# A nanobody against a helical face of chorismate mutase

The surface this nanobody covers is made of helices and a short loop near the target's C-terminus. It mixes acidic side chains with small alanines, an isoleucine and a few polar and basic residues. The target is a chorismate mutase from Alphaproteobacteria.

Target sequence: MLEKSMSPKAPKCETMADVRREVDRLDRELVVLLAERQAMMDEAARIKQSRDLVRDEERVEQVVANVLAEAKKTGLSAAIAEPVWRLLIEKSIEHEFGTFDEIRKPR

Starting nanobody: EVQLVESGGGLVQAGGSLGLSCSASGLTFSSYDMGWYRQAPGKQREFVARIYVNGLIIYADTVKGRFTISRDNAKNTVYLQMNSLKPEDTAVYYCSSRDAFFKWYWGQGTLVTVSS

Modelled complex:
Amino acid sequence: MLEKSMSPKAPKCETMADVRREVDRLDRELVVLLAERQAMMDEAARIKQSRDLVRDEERVEQVVANVLAEAKKTGLSAAIAEPVWRLLIEKSIEHEFGTFDEIRKPR
Amino acid sequence: EVQLVESGGGLVQAGGSLGLSCSASGLTFSSYDMGWYRQAPGKQREFVARIYVNGLIIYADTVKGRFTISRDNAKNTVYLQMNSLKPEDTAVYYCSSRDAFFKWYWGQGTLVTVSS
Repeated sequence: MLEKSMSPKAPKCETMADVRREVDRLDRELVVLLAERQAMMDEAARIKQSRDLVRDEERVEQVVANVLAEAKKTGLSAAIAEPVWRLLIEKSIEHEFGTFDEIRKPR
Repeated sequence: EVQLVESGGGLVQAGGSLGLSCSASGLTFSSYDMGWYRQAPGKQREFVARIYVNGLIIYADTVKGRFTISRDNAKNTVYLQMNSLKPEDTAVYYCSSRDAFFKWYWGQGTLVTVSS
């Protein structure tokens, strides 16, 4: 943070109320991005030609590797990033299966 | 409980326009992703458009630039404005909704016939 910052460097958090307010703000931003990510599972479900293409274990490992590389660059702990992303991916695959099946249901 | 009722279907000439509505009841509408699918005779149901709770909109390539999905949360209604209609757009159009637990609901459909 240099003098060119638009925000003054005043104490960011002096109380736990300040900390919680910032965490709540960050969580709202994260949920927006996760919702956008989730919408891409619907697109994947629409585009994939068969159900067996939904779970791609090679792609899973590639995504984890990409996230860990990004975590290293940004200072996010790998101890947080890896288990969080592995669970996120698994839940995203479940979501994608659900959409895949529903949009192809026979009448 | 949850009910989706489509309306606005009918017979229209190729090149014409038609607006569809889907009224929803038994739900907190603003918390539901809404969409349109269609099924032509003898074909599988296909995706047309979806509008997400966060405002993201996705169209099938075959309808981009011609169809517009929108929602009015105050009226619990999702719309599909269809312009530049072609005979291949002839189908039964189904409204869909998906709640926060990703349970899906479907309307009974409205027939759109596009004559040449």

All structures here are computer models, and the effects on binding are predicted from them rather than measured. Residues are numbered sequentially along each chain, not by an antibody scheme. Each round makes one or two swaps in the parent sequence, the best design up to that point.

## Where CDR2 and CDR3 meet the helices

If p.Arg98Leu goes into the binder, is the complex more or less stable? Much less stable, by prediction. Binder Arg98, in CDR3, forms a salt bridge with target Asp42 and a hydrogen bond with target Thr99. Leucine's side chain can do neither, and the variant has no reliable placement on the target. These polar contacts probably anchor the loop.

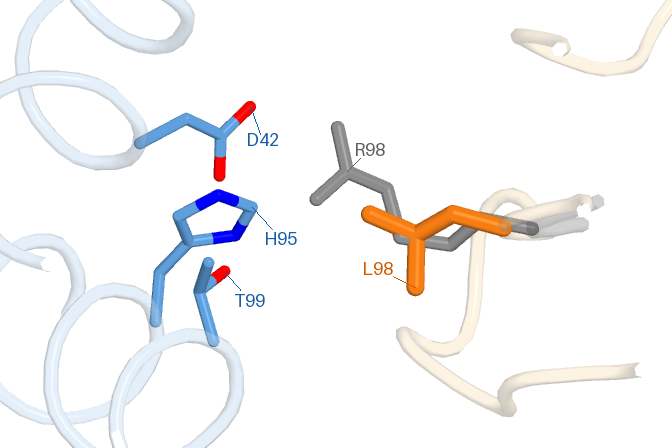
The p.Arg98Leu variant is laid onto the parent's pose beside target Asp42, His95 and Thr99, with the old side chain gray, the new one orange and target residues blue. Dashes in these pictures mark polar contacts in a single prediction; the text counts only contacts that most of the models share.

Does p.Arg50Tyr/p.Phe102His improve or worsen binding? It worsens predicted binding, so the parent sequence stays. Binder Arg50, in CDR2, only grazes target Asp42 and Glu43, while binder Phe102, in CDR3, rests against target Gln38 and His95. Losing a positive charge near acids could hurt, as could changing the ring, but the variant's position is too uncertain to tell.

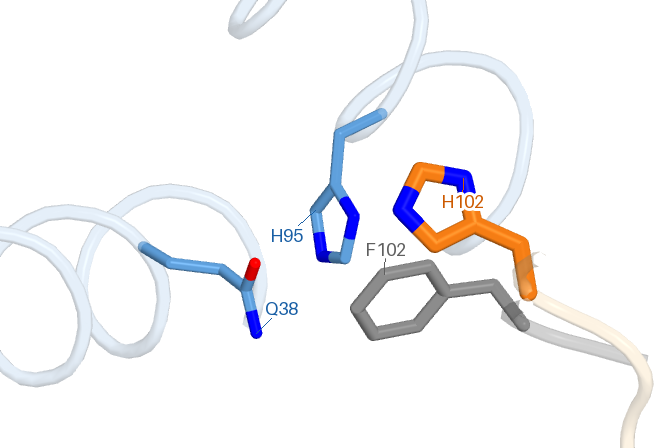
The p.Phe102His swap appears with target Gln38 and His95.

Hypothetically, would p.Tyr52Phe/p.Asn54Gln make binding worse or better? Much worse, in the models. In CDR2, binder Tyr52 lies against target Ala39 and hydrogen-bonds to target Asp42, while binder Asn54 skims target Ala35 and Glu36. The variant finds no convincing fit. Phenylalanine keeps the ring without its hydroxyl, making the lost hydrogen bond a likely cause, though the glutamine may contribute.

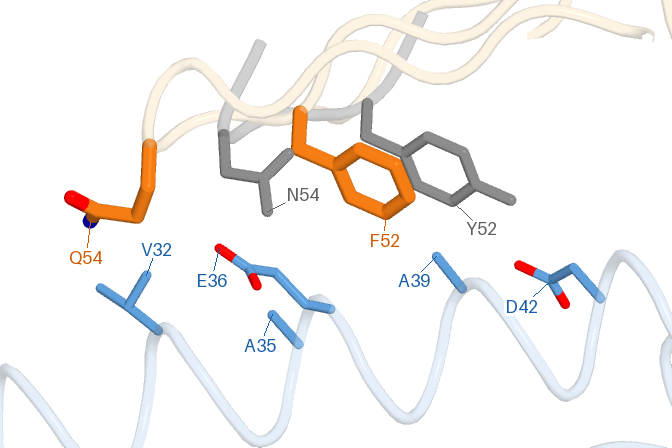
Target Val32, Ala35, Glu36, Ala39 and Asp42 are drawn around p.Tyr52Phe/p.Asn54Gln.

Does p.Arg98Lys/p.Lys103Glu make a better binder? No, it is predicted to make a far worse one, with no dependable binding geometry. Lysine keeps the charge of binder Arg98 but lacks the broad guanidinium group suited to linking target Asp42 and Thr99. Binder Lys103, in CDR3, has no lasting contact, yet a glutamate there might be repelled by this acidic surface.

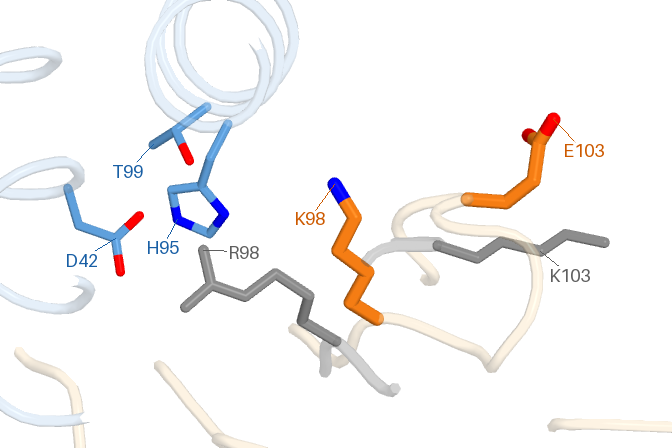
The p.Arg98Lys/p.Lys103Glu variant is overlaid on the parent's pose near target Asp42, His95 and Thr99.

True or false: relative to the parent sequence, p.Tyr52Arg/p.Asn54Asp favors binding. False; it is expected to disfavor binding strongly. The binder loses the tyrosine that meets target Ala39 and Asp42, and gains a negative charge near target Glu36. Either could be costly, and the models offer no trustworthy arrangement to inspect.

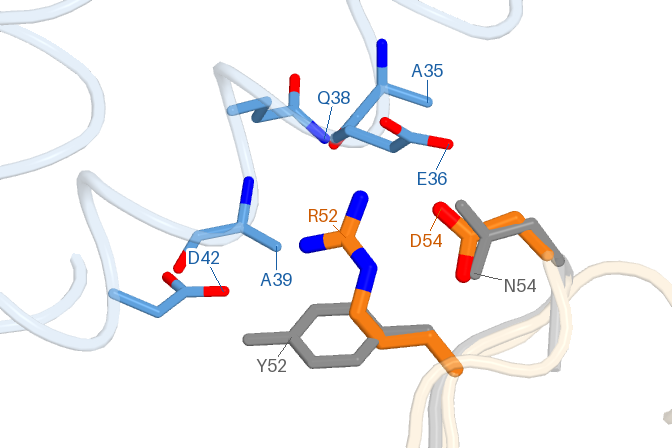
The p.Tyr52Arg/p.Asn54Asp variant is superimposed on the parent's pose, with target Glu36, Ala39 and Asp42 among the residues drawn.

## CDR3 near target His95 and Thr99

With p.Phe102Gly/p.Lys103Glu, is the complex more or less stable? The modelled complex is much less stable, and its geometry is unresolved. Glycine removes the binder ring lying against target Gln38 and His95 and may loosen CDR3. The charge reversal at binder position 103 again comes with another swap, so its own cost is unknown.

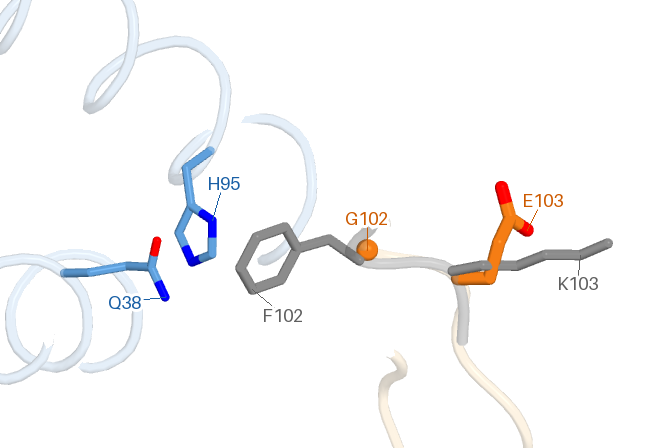
The p.Phe102Gly/p.Lys103Glu swaps are shown with target Gln38 and His95.

Can you tell whether p.Phe102Asn/p.Lys103Arg improves or worsens binding? It improves predicted binding, and both swaps enter the parent sequence. Binder Asn102 gives up the ring's contact with target Gln38 but still touches target His95, now hydrogen-bonding to that residue's backbone and to target Thr99. Binder Trp104 loses its contact with that threonine, and binder Arg103, like the lysine, has no steady partner. A small amide plausibly suits this polar spot, although neither swap is tested alone.

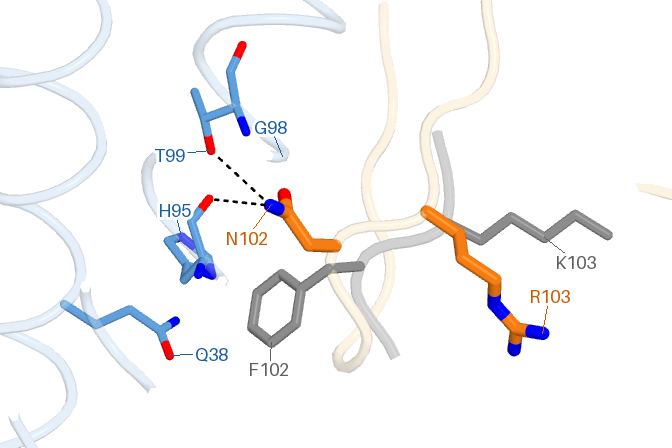
Target Gln38, His95, Gly98 and Thr99 accompany p.Phe102Asn/p.Lys103Arg.

Would p.Leu56Val/p.Arg98Asn make binding worse or better? Far worse, the prediction says, with no clear docking position. Binder Leu56, in CDR2, only brushes target Ala39, so suspicion falls mainly on binder position 98. Asparagine can form hydrogen bonds, but it is short and neutral and cannot replace the salt bridge to target Asp42.

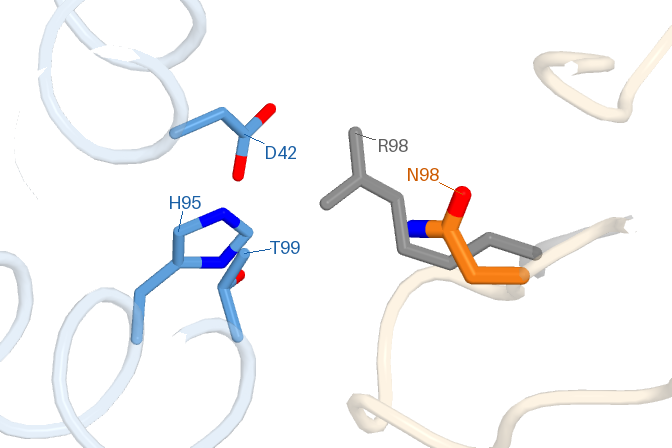
The p.Arg98Asn swap is laid onto the parent's pose beside target Asp42, His95 and Thr99.

## The loop margins and the surface around target Asp42

Does p.Ser31Glu/p.Phe101Tyr make a better binder? Yes, by prediction, and both swaps are carried forward. Neither binder position, 31 in CDR1 or 101 in CDR3, touches the target consistently before or after. Elsewhere, binder Arg98 gains a hydrogen bond to target His95. The loop may settle differently, but the contacts do not reveal how, or which swap is responsible.

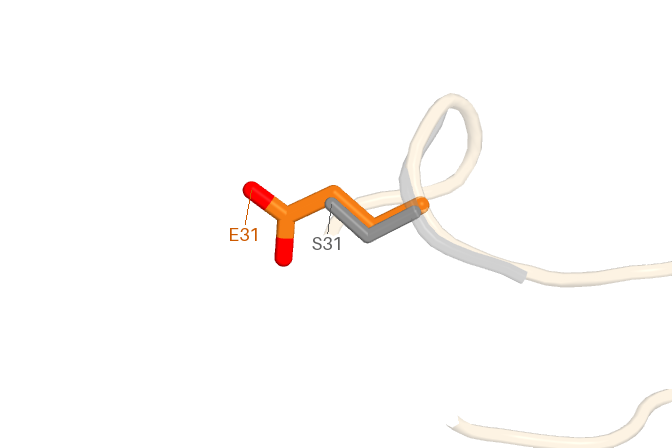
The p.Ser31Glu swap is shown with no target residue near enough to draw.

True or false: p.Tyr52Arg alone favors binding over the parent sequence. False; computed binding is far weaker. Binder Arg52 still meets target Ala39, and it replaces tyrosine's packing and hydrogen bond at target Asp42 with a salt bridge. Binder Ile58 settles against target Glu43, while binder Arg98 loses its bond to target His95. A new salt bridge need not be a gain: it may fail to repay the lost ring, or crowd two arginines around one aspartate.

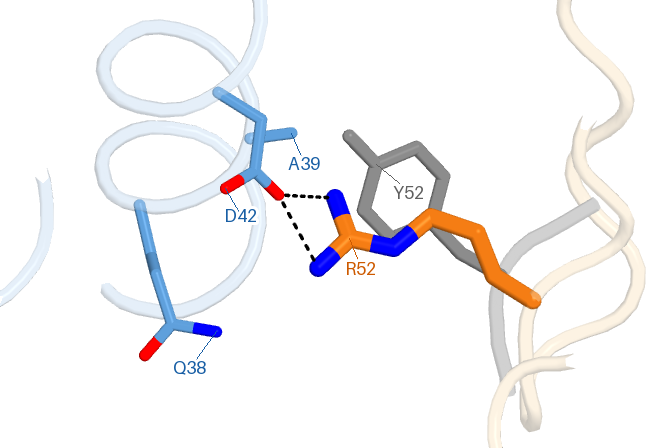
The p.Tyr52Arg swap appears beside target Gln38, Ala39 and Asp42.

If the binder takes p.Tyr52Ser/p.Asn54Trp, is the complex more or less stable? Much less stable in the models, which settle on no reliable orientation. Serine retains a hydroxyl but is probably too short to reproduce tyrosine's contacts with target Ala39 and Asp42. That loss could mask whatever tryptophan does near target Ala35 and Glu36.

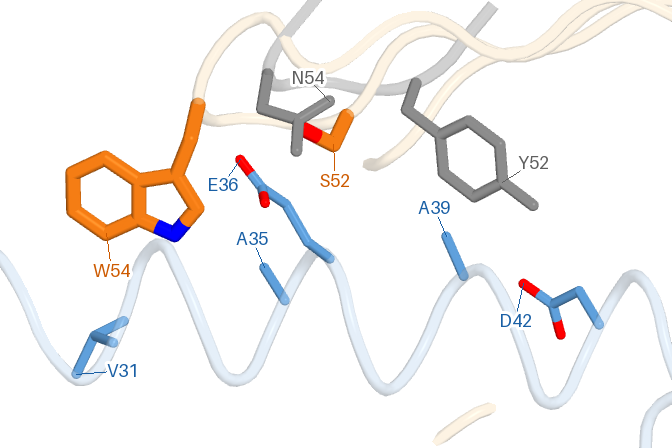
Target Val31, Ala35, Glu36, Ala39 and Asp42 are drawn with p.Tyr52Ser/p.Asn54Trp.

Does p.Arg98Trp/p.Asn102Ser improve or worsen binding? It greatly worsens predicted binding and leaves the fit undetermined. Binder Arg98 and Asn102 both hydrogen-bond to target His95 and Thr99, and the arginine also pairs with target Asp42. A bulky, neutral tryptophan and a shorter serine probably cannot sustain this network.

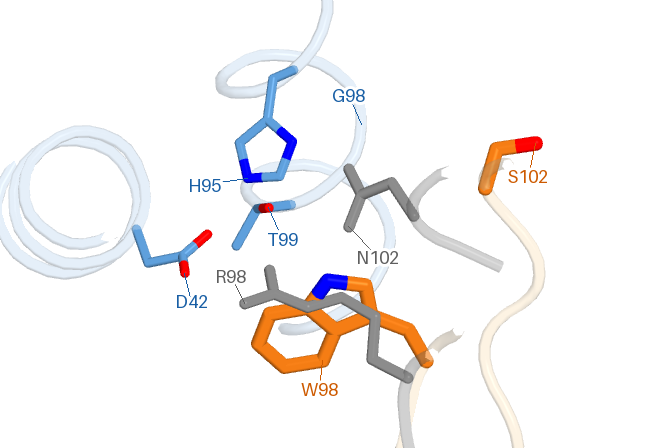
The p.Arg98Trp/p.Asn102Ser variant is overlaid on the parent's pose with target Asp42, His95, Gly98 and Thr99.

Would p.Arg50Lys/p.Leu56His leave binding worse or better? Much worse, as computed. In the current parent sequence, binder Arg50 forms a salt bridge with target Glu43; lysine loses it and merely grazes target Asp42. Binder His56 also loses leucine's faint contact with target Ala39. Arginine's reach may matter, though the histidine could share the cost.

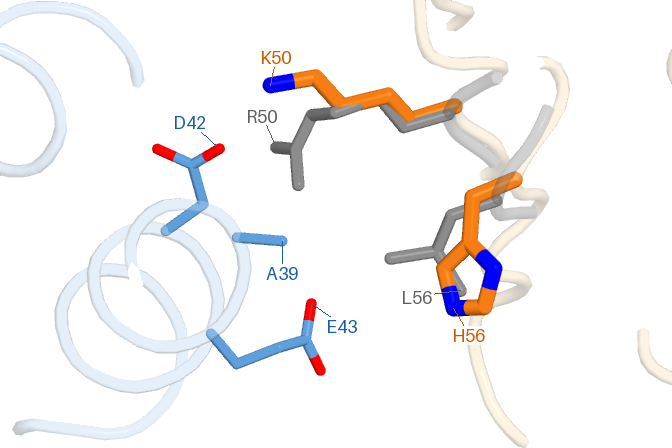
The p.Arg50Lys/p.Leu56His swaps appear with target Ala39, Asp42 and Glu43.

Does p.Ile57Lys/p.Arg98Lys make a better binder? No, the models predict a far worse one. Binder Lys98 keeps the salt bridge to target Asp42 but loses the hydrogen bonds to target His95 and Thr99. Binder position 57, in CDR2, has no steady contact either way, and neighboring Ile58 gains one with target Glu43. Together with the earlier Lys98 round, this suggests that charge alone is insufficient, although both rounds include a second swap.

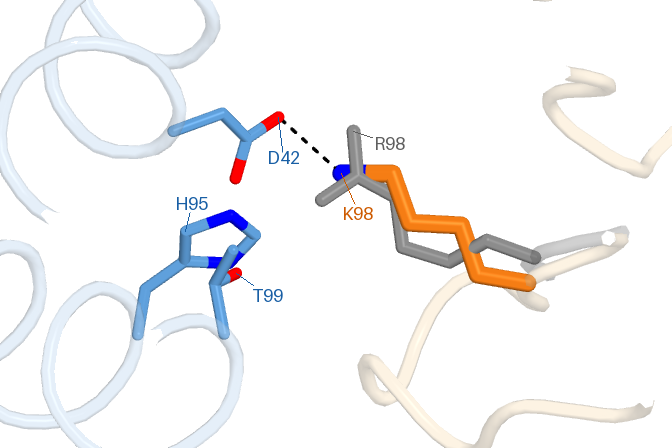
Target Asp42, His95 and Thr99 are shown around p.Arg98Lys.

## From target Ala35 across to His95

True or false: relative to the parent sequence, p.Asn54Phe favors binding. True, by prediction, and the swap is kept. Where binder Asn54 hardly reaches target Ala35 and Glu36, phenylalanine lies against both and against target Ala39. Small alanines probably leave room for a flat ring to cover the helix. The earlier glutamine, aspartate and tryptophan at this position all come with the loss of binder Tyr52, so their own effects remain unknown.

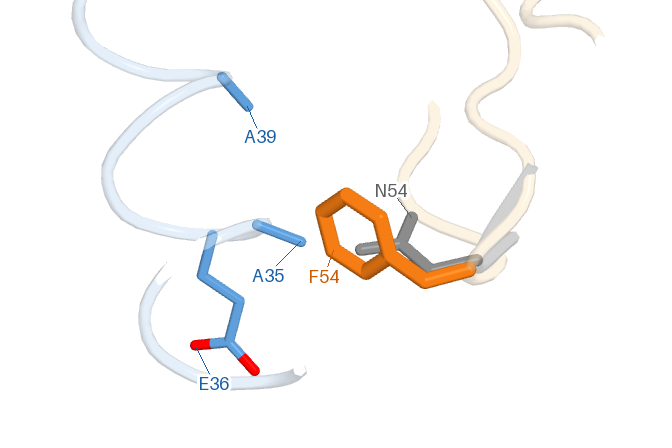
The p.Asn54Phe swap appears with target Ala35, Glu36 and Ala39.

If p.Tyr52Pro/p.Ile58Pro goes in, is the complex more or less stable? It is expected to be much less stable. Neither proline holds a contact, whereas binder Tyr52 meets target Ala39 and Asp42 and binder Ile58 lightly touches target Glu43. Binder Arg50 switches its salt bridge from target Glu43 to Asp42, binder Phe54 trades target Ala35 and Glu36 for Val32, and binder Tyr94 meets target Arg107. Such widespread shifts suggest that proline's restricted backbone distorts CDR2.

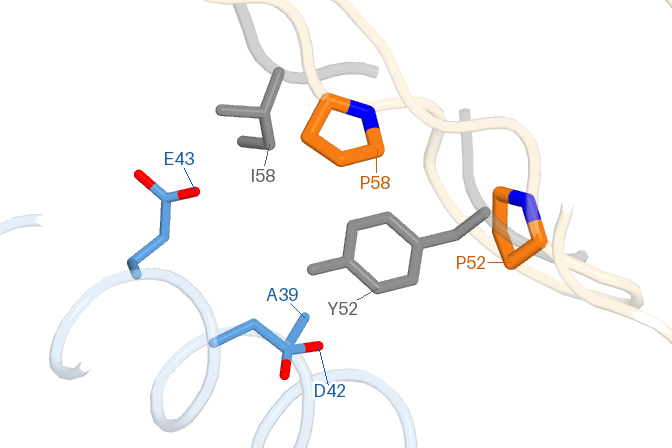
Target Ala39, Asp42 and Glu43 accompany p.Tyr52Pro/p.Ile58Pro.

Can you tell whether p.Arg98Leu/p.Asn102Arg improves or worsens binding? It sharply worsens predicted binding, and no credible placement emerges. The swaps remove the CDR3 side chains bonded to target Asp42, His95 and Thr99. An arginine at binder position 102 apparently cannot stand in for the one at 98.

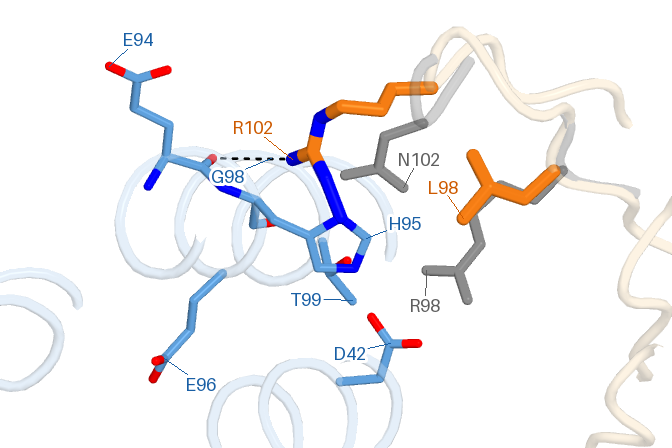
The p.Arg98Leu/p.Asn102Arg variant is laid onto the parent's pose near target Asp42, Glu94, His95, Glu96 and Thr99.

Hypothetically, would p.Tyr52Phe/p.Arg98Trp make binding worse or better? Far worse, in the prediction, so the parent sequence stands. Target Asp42 loses both the binder's hydroxyl and its charged partner, and the variant cannot be placed with confidence. Aromatic bulk seems a poor substitute for these polar bonds.

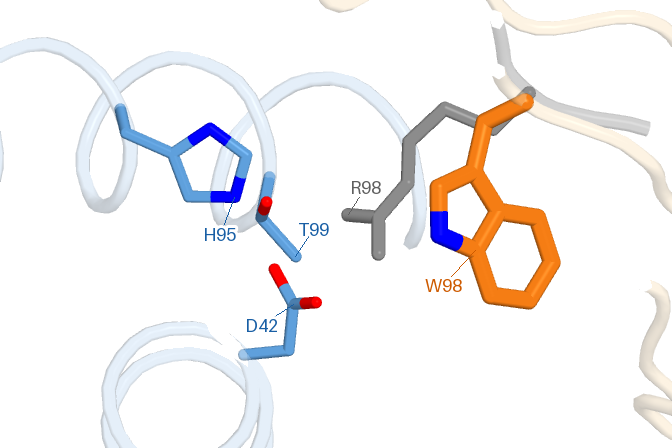
The p.Arg98Trp swap is shown with target Asp42, His95 and Thr99.

## The whole interface

The best design carries p.Ser31Glu/p.Asn54Phe/p.Phe101Tyr/p.Phe102Asn/p.Lys103Arg. It is predicted to bind far better than the starting nanobody, and its interface is modelled with confidence.

Final nanobody: EVQLVESGGGLVQAGGSLGLSCSASGLTFSEYDMGWYRQAPGKQREFVARIYVFGLIIYADTVKGRFTISRDNAKNTVYLQMNSLKPEDTAVYYCSSRDAYNRWYWGQGTLVTVSS

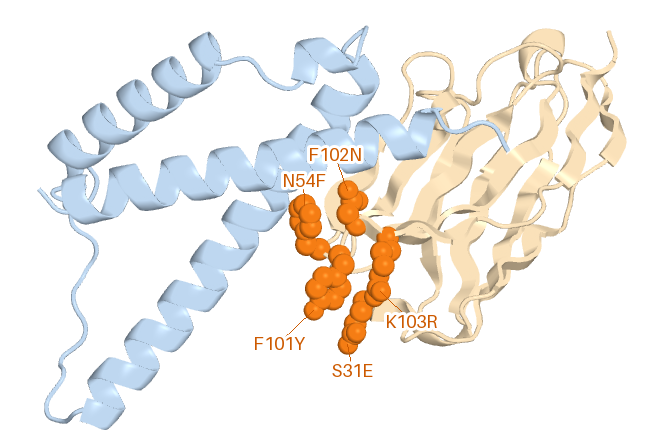
The final complex shows the target in pale blue, the binder in pale orange and the side chains that differ from the start as orange spheres.

The predictions favor a polar center built around target Asp42. Binder position 98 calls for arginine, which combines that salt bridge with hydrogen bonds to target His95 and Thr99. Binder position 52 calls for tyrosine, with a ring for target Ala39 and a hydroxyl for the aspartate.

Around this center, the models favor phenylalanine at binder position 54, covering the target's alanine patch. They also support binder Asn102 beside target His95 and Thr99, and binder Arg50 beside target Glu43, though only through paired swaps. Binder Glu31, Tyr101 and Arg103 have no demonstrated individual benefit. The remaining contacts, from binder Tyr37, Arg45, Phe47, Trp104 and Trp106 to target Arg46, Glu102, Ile103 and Arg107, involve positions that no round varies.

The predictions argue against replacing binder Arg98 or Tyr52, even with similar residues, and more tentatively against prolines in CDR2 or glutamate at binder position 103. They favor keeping the central polar bonds intact while adding close contact at the rim.